The target is a bacterial PglD N-terminal domain-containing protein.

Target sequence: MNKINIVICGISDAAEIFYLATIESGLIVAGVVDDSMAGKKWLNFPVNEVASLKDNTKYDFIIIGDIDNCYELAKQLSDLSISDDMYQVCTGLTD

Starting nanobody, numbered sequentially along the chain: QVQLQESGGGLVQPGGSLRLSCAASGTSSISLLMGWYRQAPGKERELVASILGPILTNYAESVEGRFTISRDNVKNTLYLQMNSLKPEDTAMYYCRDVVEDSWGQGTQVTVSS

Structure prediction before any mutation:
Amino acid sequence: MNKINIVICGISDAAEIFYLATIESGLIVAGVVDDSMAGKKWLNFPVNEVASLKDNTKYDFIIIGDIDNCYELAKQLSDLSISDDMYQVCTGLTD
Amino acid sequence: QVQLQESGGGLVQPGGSLRLSCAASGTSSISLLMGWYRQAPGKERELVASILGPILTNYAESVEGRFTISRDNVKNTLYLQMNSLKPEDTAMYYCRDVVEDSWGQGTQVTVSS
Repeated sequence: MNKINIVICGISDAAEIFYLATIESGLIVAGVVDDSMAGKKWLNFPVNEVASLKDNTKYDFIIIGDIDNCYELAKQLSDLSISDDMYQVCTGLTD
Repeated sequence: QVQLQESGGGLVQPGGSLRLSCAASGTSSISLLMGWYRQAPGKERELVASILGPILTNYAESVEGRFTISRDNVKNTLYLQMNSLKPEDTAMYYCRDVVEDSWGQGTQVTVSS
């Protein structure tokens, strides 16, 4: 049984859509990161800083949940030396 | 609006193989998260397989090792290779863009001797 762990990076209205899609696809949301919400909770998940992904590698893929800021978030992930095959920039859900 | 069209279903004997295709239109690319679902008469629709990005796949236990989900982002097409088919695989199979919550109309797979 292959358990795939997802981190949602960036909180917005689109992030909730990605959260639900992840759950309905049989995947696990292992964490949520967002610098503006760090230290708070979102959908009952503790929210950590984006930089925490450098030290915690217990995830398989990062979904960028804030589509309007996806290039800025992708740059943050790249600056943390996270491989570009660990996330997809600007997934097409823009409304 | 994303539109999905399944094809490749049919009648096959136990132990046989089928390859389902799901062509997407109305978009420049299929979404990050795509899935195949199935529904047999009198049963609830169930997840068969999902694919996140280019390589991360998830399977129902009943099909693991027999079915393979894949995607072709150039053709905007999702595939399900179904091998070692069993009568219990008989169902209507649906393609779903899980992010957009869009469904195809389905393609029937019937496994019977």

The structures and effects on binding described here come from a prediction model, so they are presumably sensible guesses, but none is a measurement.

## S50D/N58L in CDR2

The binder's S50 and N58 both hydrogen-bond to the backbone of target S25, and N58 also lies against target L27. What happens when they become aspartate and leucine?

The variant ranks far lower than the starting design, which remains the incumbent. No reliable binding arrangement emerges. Leucine's side chain cannot hydrogen-bond and charged aspartate cannot donate a hydrogen bond, so both backbone links may be lost, though the mutations cannot be judged separately.

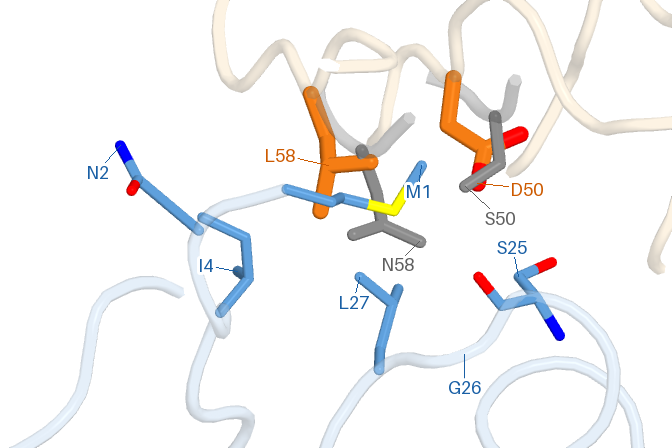
S50D/N58L near target S25, G26 and L27, with old side chains gray, new ones orange and target residues blue. Throughout, dashed lines are the polar contacts of just the one model drawn; the text counts only contacts that most of the models share.

## L33S in CDR1

Binder L33 nestles against target A21, S25 and L27. How does a small, polar serine fare there?

L33S is predicted to weaken binding greatly, and the binder can no longer be placed with confidence. Serine probably leaves a gap where leucine covers nonpolar surface.

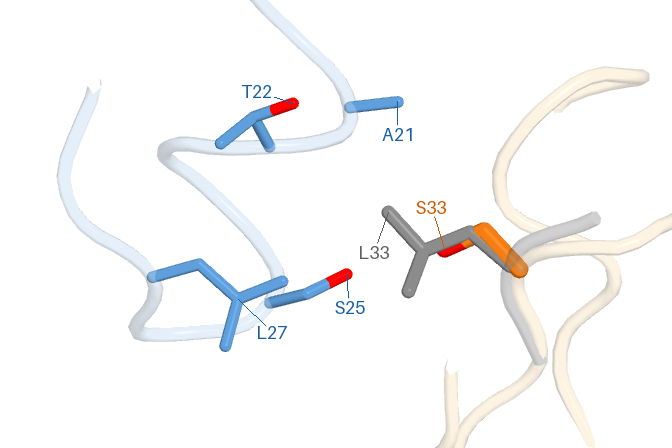
L33S, laid onto the earlier design's pose, beside target A21, T22, S25 and L27.

## V98Y/V99H in CDR3

Binder V98 touches target A21, while its neighbor V99 meets target F18 and L93. What do two larger, more polar rings do here?

The pair is computed to be strongly unfavorable, with no dependable pose to inspect. Added bulk or polarity may suit these nonpolar contacts poorly, but either mutation could be responsible.

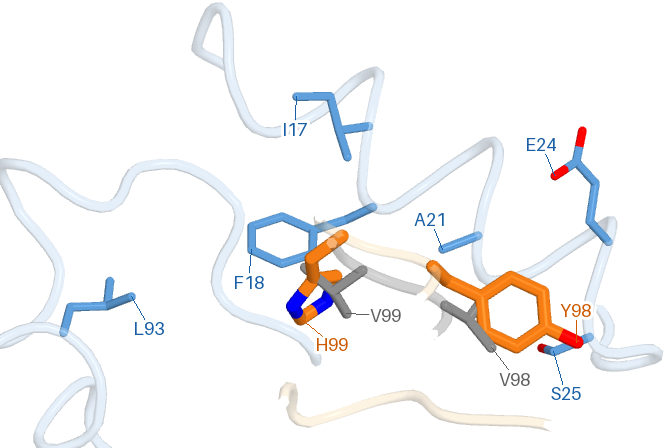
V98Y/V99H near target F18, A21, E24 and L93.

## L32I/L56I in CDR1 and CDR2

Binder L32 contacts target F61, I63, Q88 and T91, and binder L56 contacts target I4, D60 and F61. Does it matter where these side chains branch?

It does: the variant ranks higher and becomes the incumbent. I32 now rests against target F18 and Q88, and I56 against target I4 and F61. The contacts alone do not explain the gain. Isoleucine's shape may fit better at one site or both.

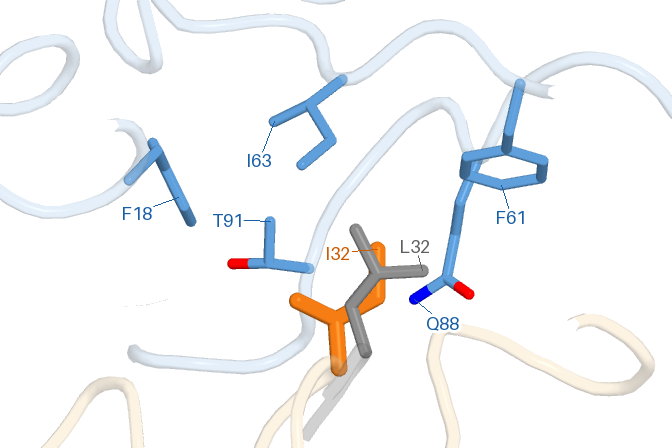
L32I among target F18, F61, I63, Q88 and T91.

## S29R in CDR1

Binder S29 makes no consistent contact with the target. What does a long, positively charged arginine change?

The ranking hardly moves, and the incumbent stays. R29 only grazes target T94, probably too lightly to matter.

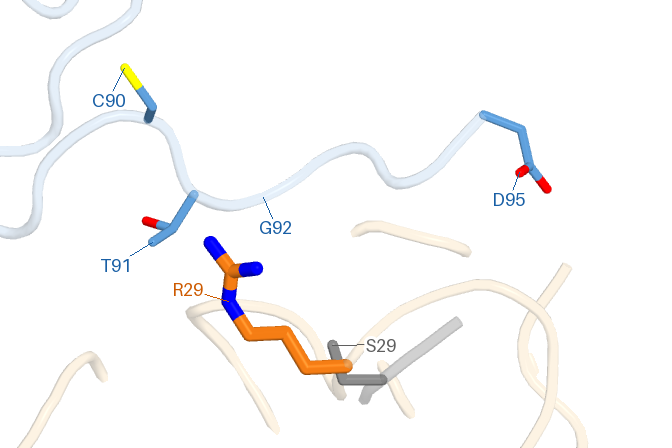
S29R near target C90, T91, G92 and D95.

## I56V in CDR2

Binder I56 sits against target I4 and F61. What comes of trimming it by one carbon?

The variant is inferior by the score, so isoleucine stays. V56 reaches the same target residues, which leaves the loss without an obvious cause. The shorter chain may fill the space less snugly.

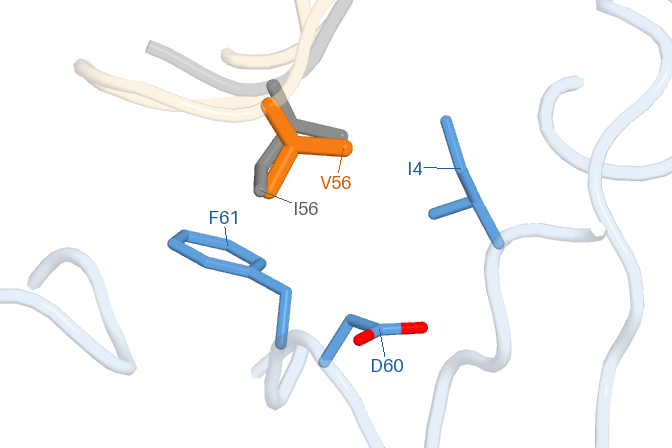
I56V beside target I4, D60 and F61.

## V98F in CDR3

Binder V98 meets the target at A21, on a helix. How does phenylalanine do here, with binder V99 left alone?

V98F is predicted to strengthen binding and joins the incumbent. The ring spreads across target A21, E24 and S25, although binder Y37 loses its hydrogen bond to the backbone of target E24. Broader coverage of the helix plausibly outweighs that loss. The earlier trouble with V98Y/V99H may therefore lie in the tyrosine hydroxyl or the histidine, since a ring at 98 can fit.

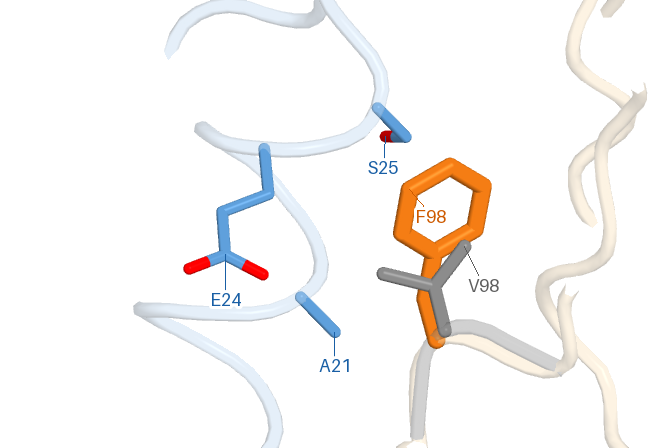
V98F beside target A21, E24 and S25.

## L52D/F98H in CDR2 and CDR3

Binder L52 lies among target I6, L27, F61 and I63, while binder F98 covers target A21, E24 and S25. What if both turn polar?

This variant falls far below the incumbent in rank, and its placement on the target is uncertain. Burying aspartate's charge among hydrophobic side chains is a likely cost, though histidine may contribute too.

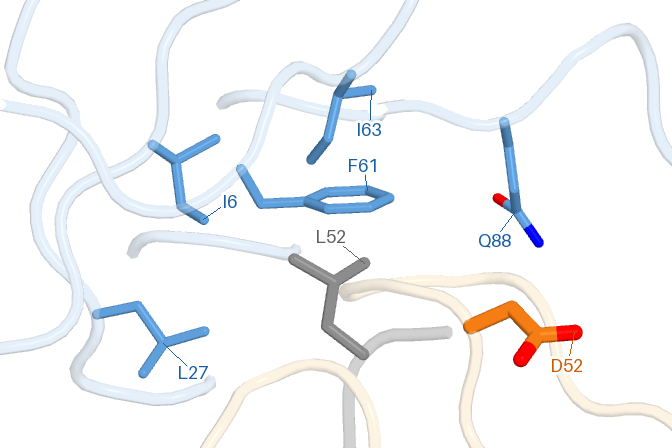
L52D near target I6, L27, F61 and I63.

## L52E in CDR2

Glutamate is longer and more flexible than aspartate. How does it fare as the sole mutation, replacing binder L52 against target I6, L27, F61 and I63?

L52E is computed to be highly unfavorable, and no trustworthy pose results. Both acidic replacements are consistent with a greasy patch that offers nothing to compensate for stripping water from a charge.

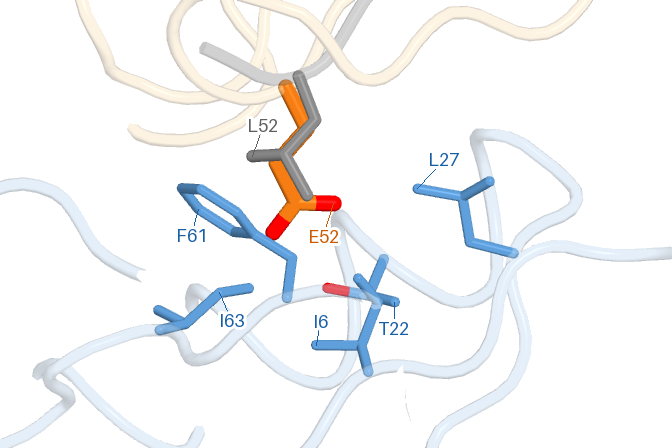
L52E near target I6, T22, L27, F61 and I63.

## I55R in CDR2

Binder I55 only brushes target D85. What is the effect of arginine here?

I55R is superior by the score and is carried forward. R55 hydrogen-bonds to the backbone of target D60 and D85, and binder P54 gains a contact with target F61. Although both of arginine's partners are acidic, the modelled links go to their main chain, so its reach and hydrogen-bond donors may matter as much as its charge.

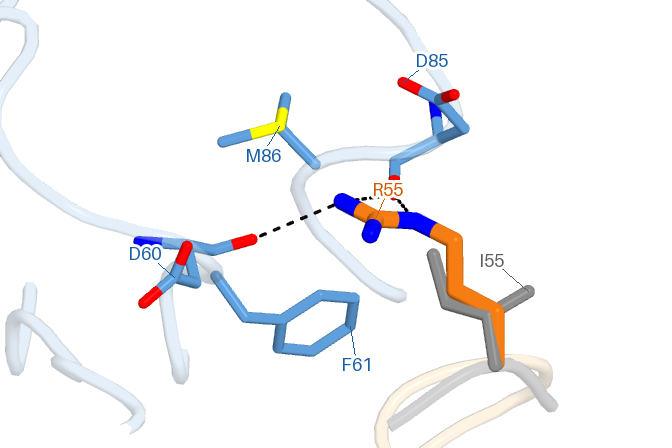
I55R beside target D60, F61, D85 and M86.

## E100A in CDR3

Binder E100 has no lasting partner on the target. Does removing its negative charge make a difference?

Predicted binding is essentially unchanged, and the incumbent keeps glutamate. A100 finds no partner either, suggesting that this side chain contributes little.

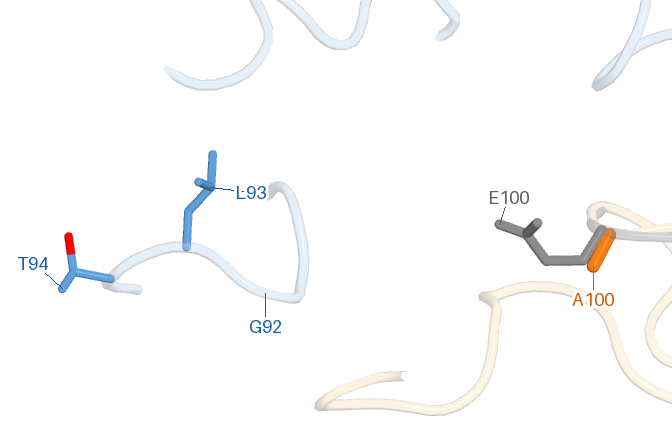
E100A near target G92, L93 and T94.

## E100F in CDR3

What about replacing the binder's unengaged E100 with a large hydrophobic ring?

The variant ranks about level with the incumbent and is not kept. F100 does reach target L93, but this contact may be too peripheral to add much.

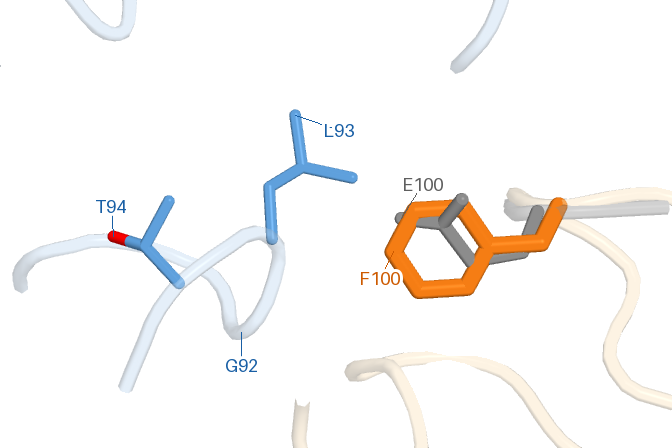
E100F near target G92, L93 and T94.

## T57R in CDR2

Binder T57 makes only glancing contact with target I4. What does arginine do at this position?

The mutation is computed to be about neutral, so threonine remains. R57 skims target I4 just as lightly, and its extra length finds no new partner.

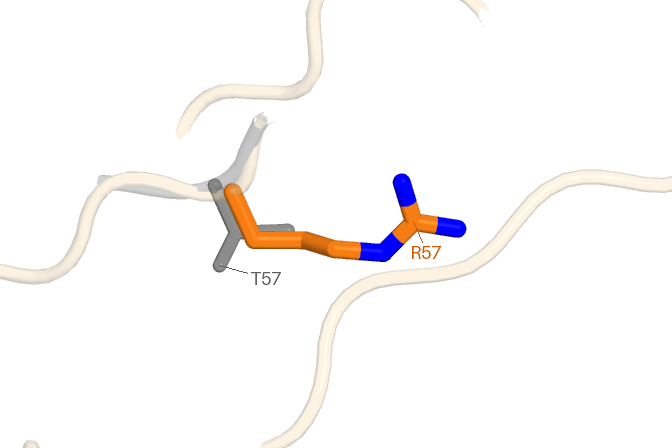
T57R, with no target residue close enough to be drawn.

## L33Y/E100Y in CDR1 and CDR3

In the incumbent, L33 touches target A21 and S25, while E100 remains unengaged. How does tyrosine at both positions compare?

By the score it is far inferior, and neither mutation is kept. Y33 contacts target A21, T22, S25, L27 and I63, with a hydrogen bond to T22, while Y100 makes no stable contact. Elsewhere, binder P54 loses target F61, and binder R55 loses its bond to target D60. Binder V99 shifts from target F18 to I17, and binder I32 picks up F18.

Since other mutations at 100 are neutral, suspicion falls on Y33, whose bulk may push the binder out of position. Touching more residues need not mean fitting better.

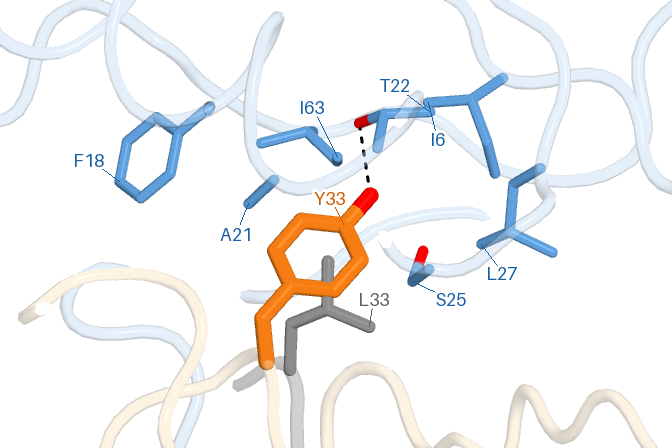
L33Y among target A21, T22, S25, L27 and I63.

## S29R on a different background

Binder S29 still lacks a regular target contact. Does arginine behave differently now that the incumbent carries V98F and I55R?

Again the ranking is about the same, and serine stays. This time R29 has no persistent contact at all, as expected of a position outside the main interface.

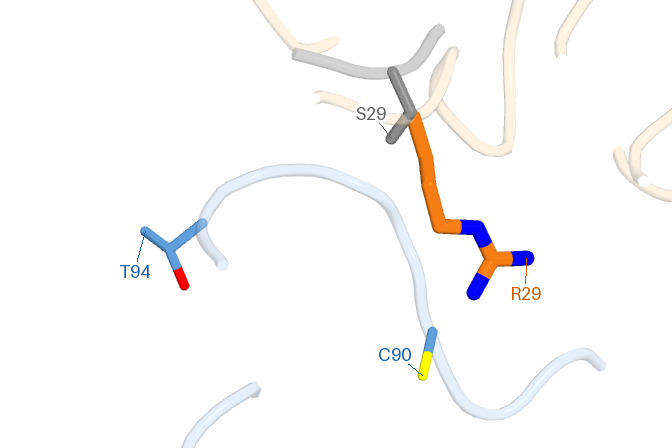
S29R near target C90 and T94.

## S28F in CDR1

Next door, binder S28 lightly touches target D95. What follows from putting phenylalanine there?

Binding is predicted to change little, and the incumbent stands. F28 settles against nothing on the target and probably faces solvent.

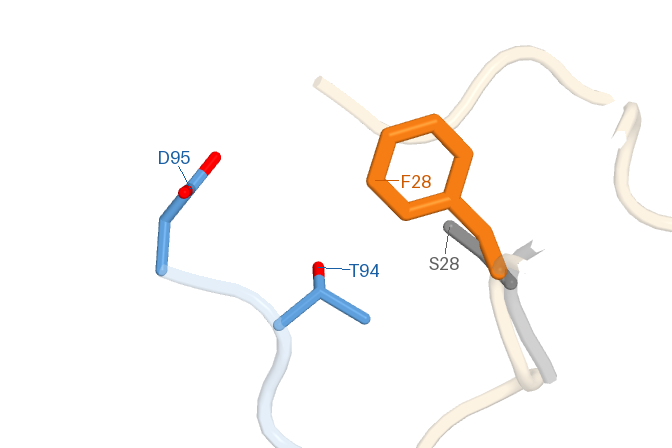
S28F near target T94 and D95.

## G53Q/I56V in CDR2

Binder G53 just reaches target Q88, and binder I56 now lies against target I4, L27, D60 and F61. What happens when the first grows and the second shrinks?

The pair ranks lower and is set aside. Q53 only brushes target F61 and Q88, while V56 retains just I4 and F61. Binder R55 gains a salt bridge with target D85 but loses its backbone bond to target D60, and binder I32 gains contact with target F18. I56V is unfavorable alone and may account for the decline, leaving glutamine's share unknown.

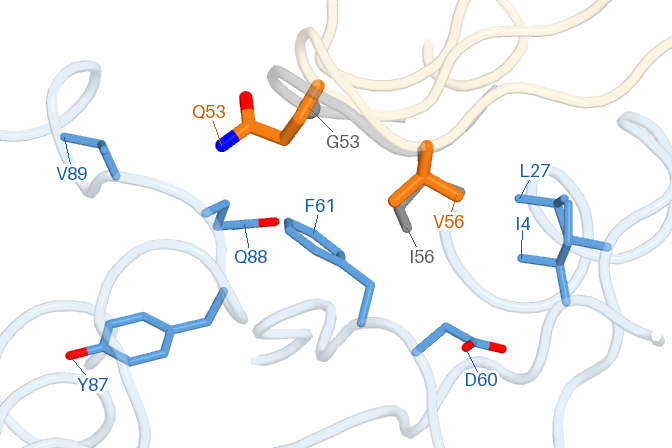
G53Q/I56V near target I4, L27, D60, F61 and Q88.

## What the target favors

The best design carries L32I/I55R/L56I/V98F. It ranks far higher than the start, and its interface is predicted with confidence.

Final sequence: QVQLQESGGGLVQPGGSLRLSCAASGTSSISILMGWYRQAPGKERELVASILGPRITNYAESVEGRFTISRDNVKNTLYLQMNSLKPEDTAMYYCRDFVEDSWGQGTQVTVSS

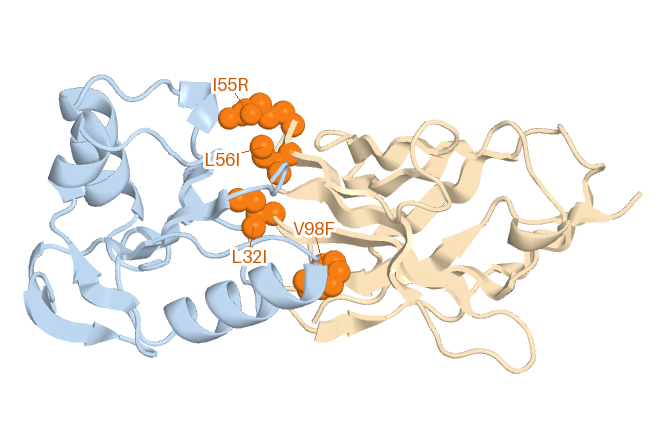
The final complex, with the target pale blue, the binder pale orange and the side chains of L32I/I55R/L56I/V98F as orange spheres.

The predictions favor well-fitted hydrophobic side chains on two adjoining surfaces. Against the patch formed by target I4, I6, L27, F61 and I63, the binder does best with leucine at 52 and isoleucine at 56, supported by P54. Along the target helix from F18 to S25, it does best with leucine at 33, phenylalanine at 98 and valine at 99. Binder I32 is also part of the favored design, though its own contribution is never isolated.

Polar links surround this core. Arginine is favored at binder position 55, where it reaches the backbone of target D60 and D85. The best design also keeps the hydrogen bonds from binder S50 and N58 to the backbone of target S25, and an untested salt bridge between binder R96 and target E24.

On the binder, the predictions argue against an acidic residue at 52, serine or probably tyrosine at 33, valine at 56, and the pairs S50D/N58L and V98Y/V99H. The single mutations tried at 28, 29, 57 and 100 make little computed difference.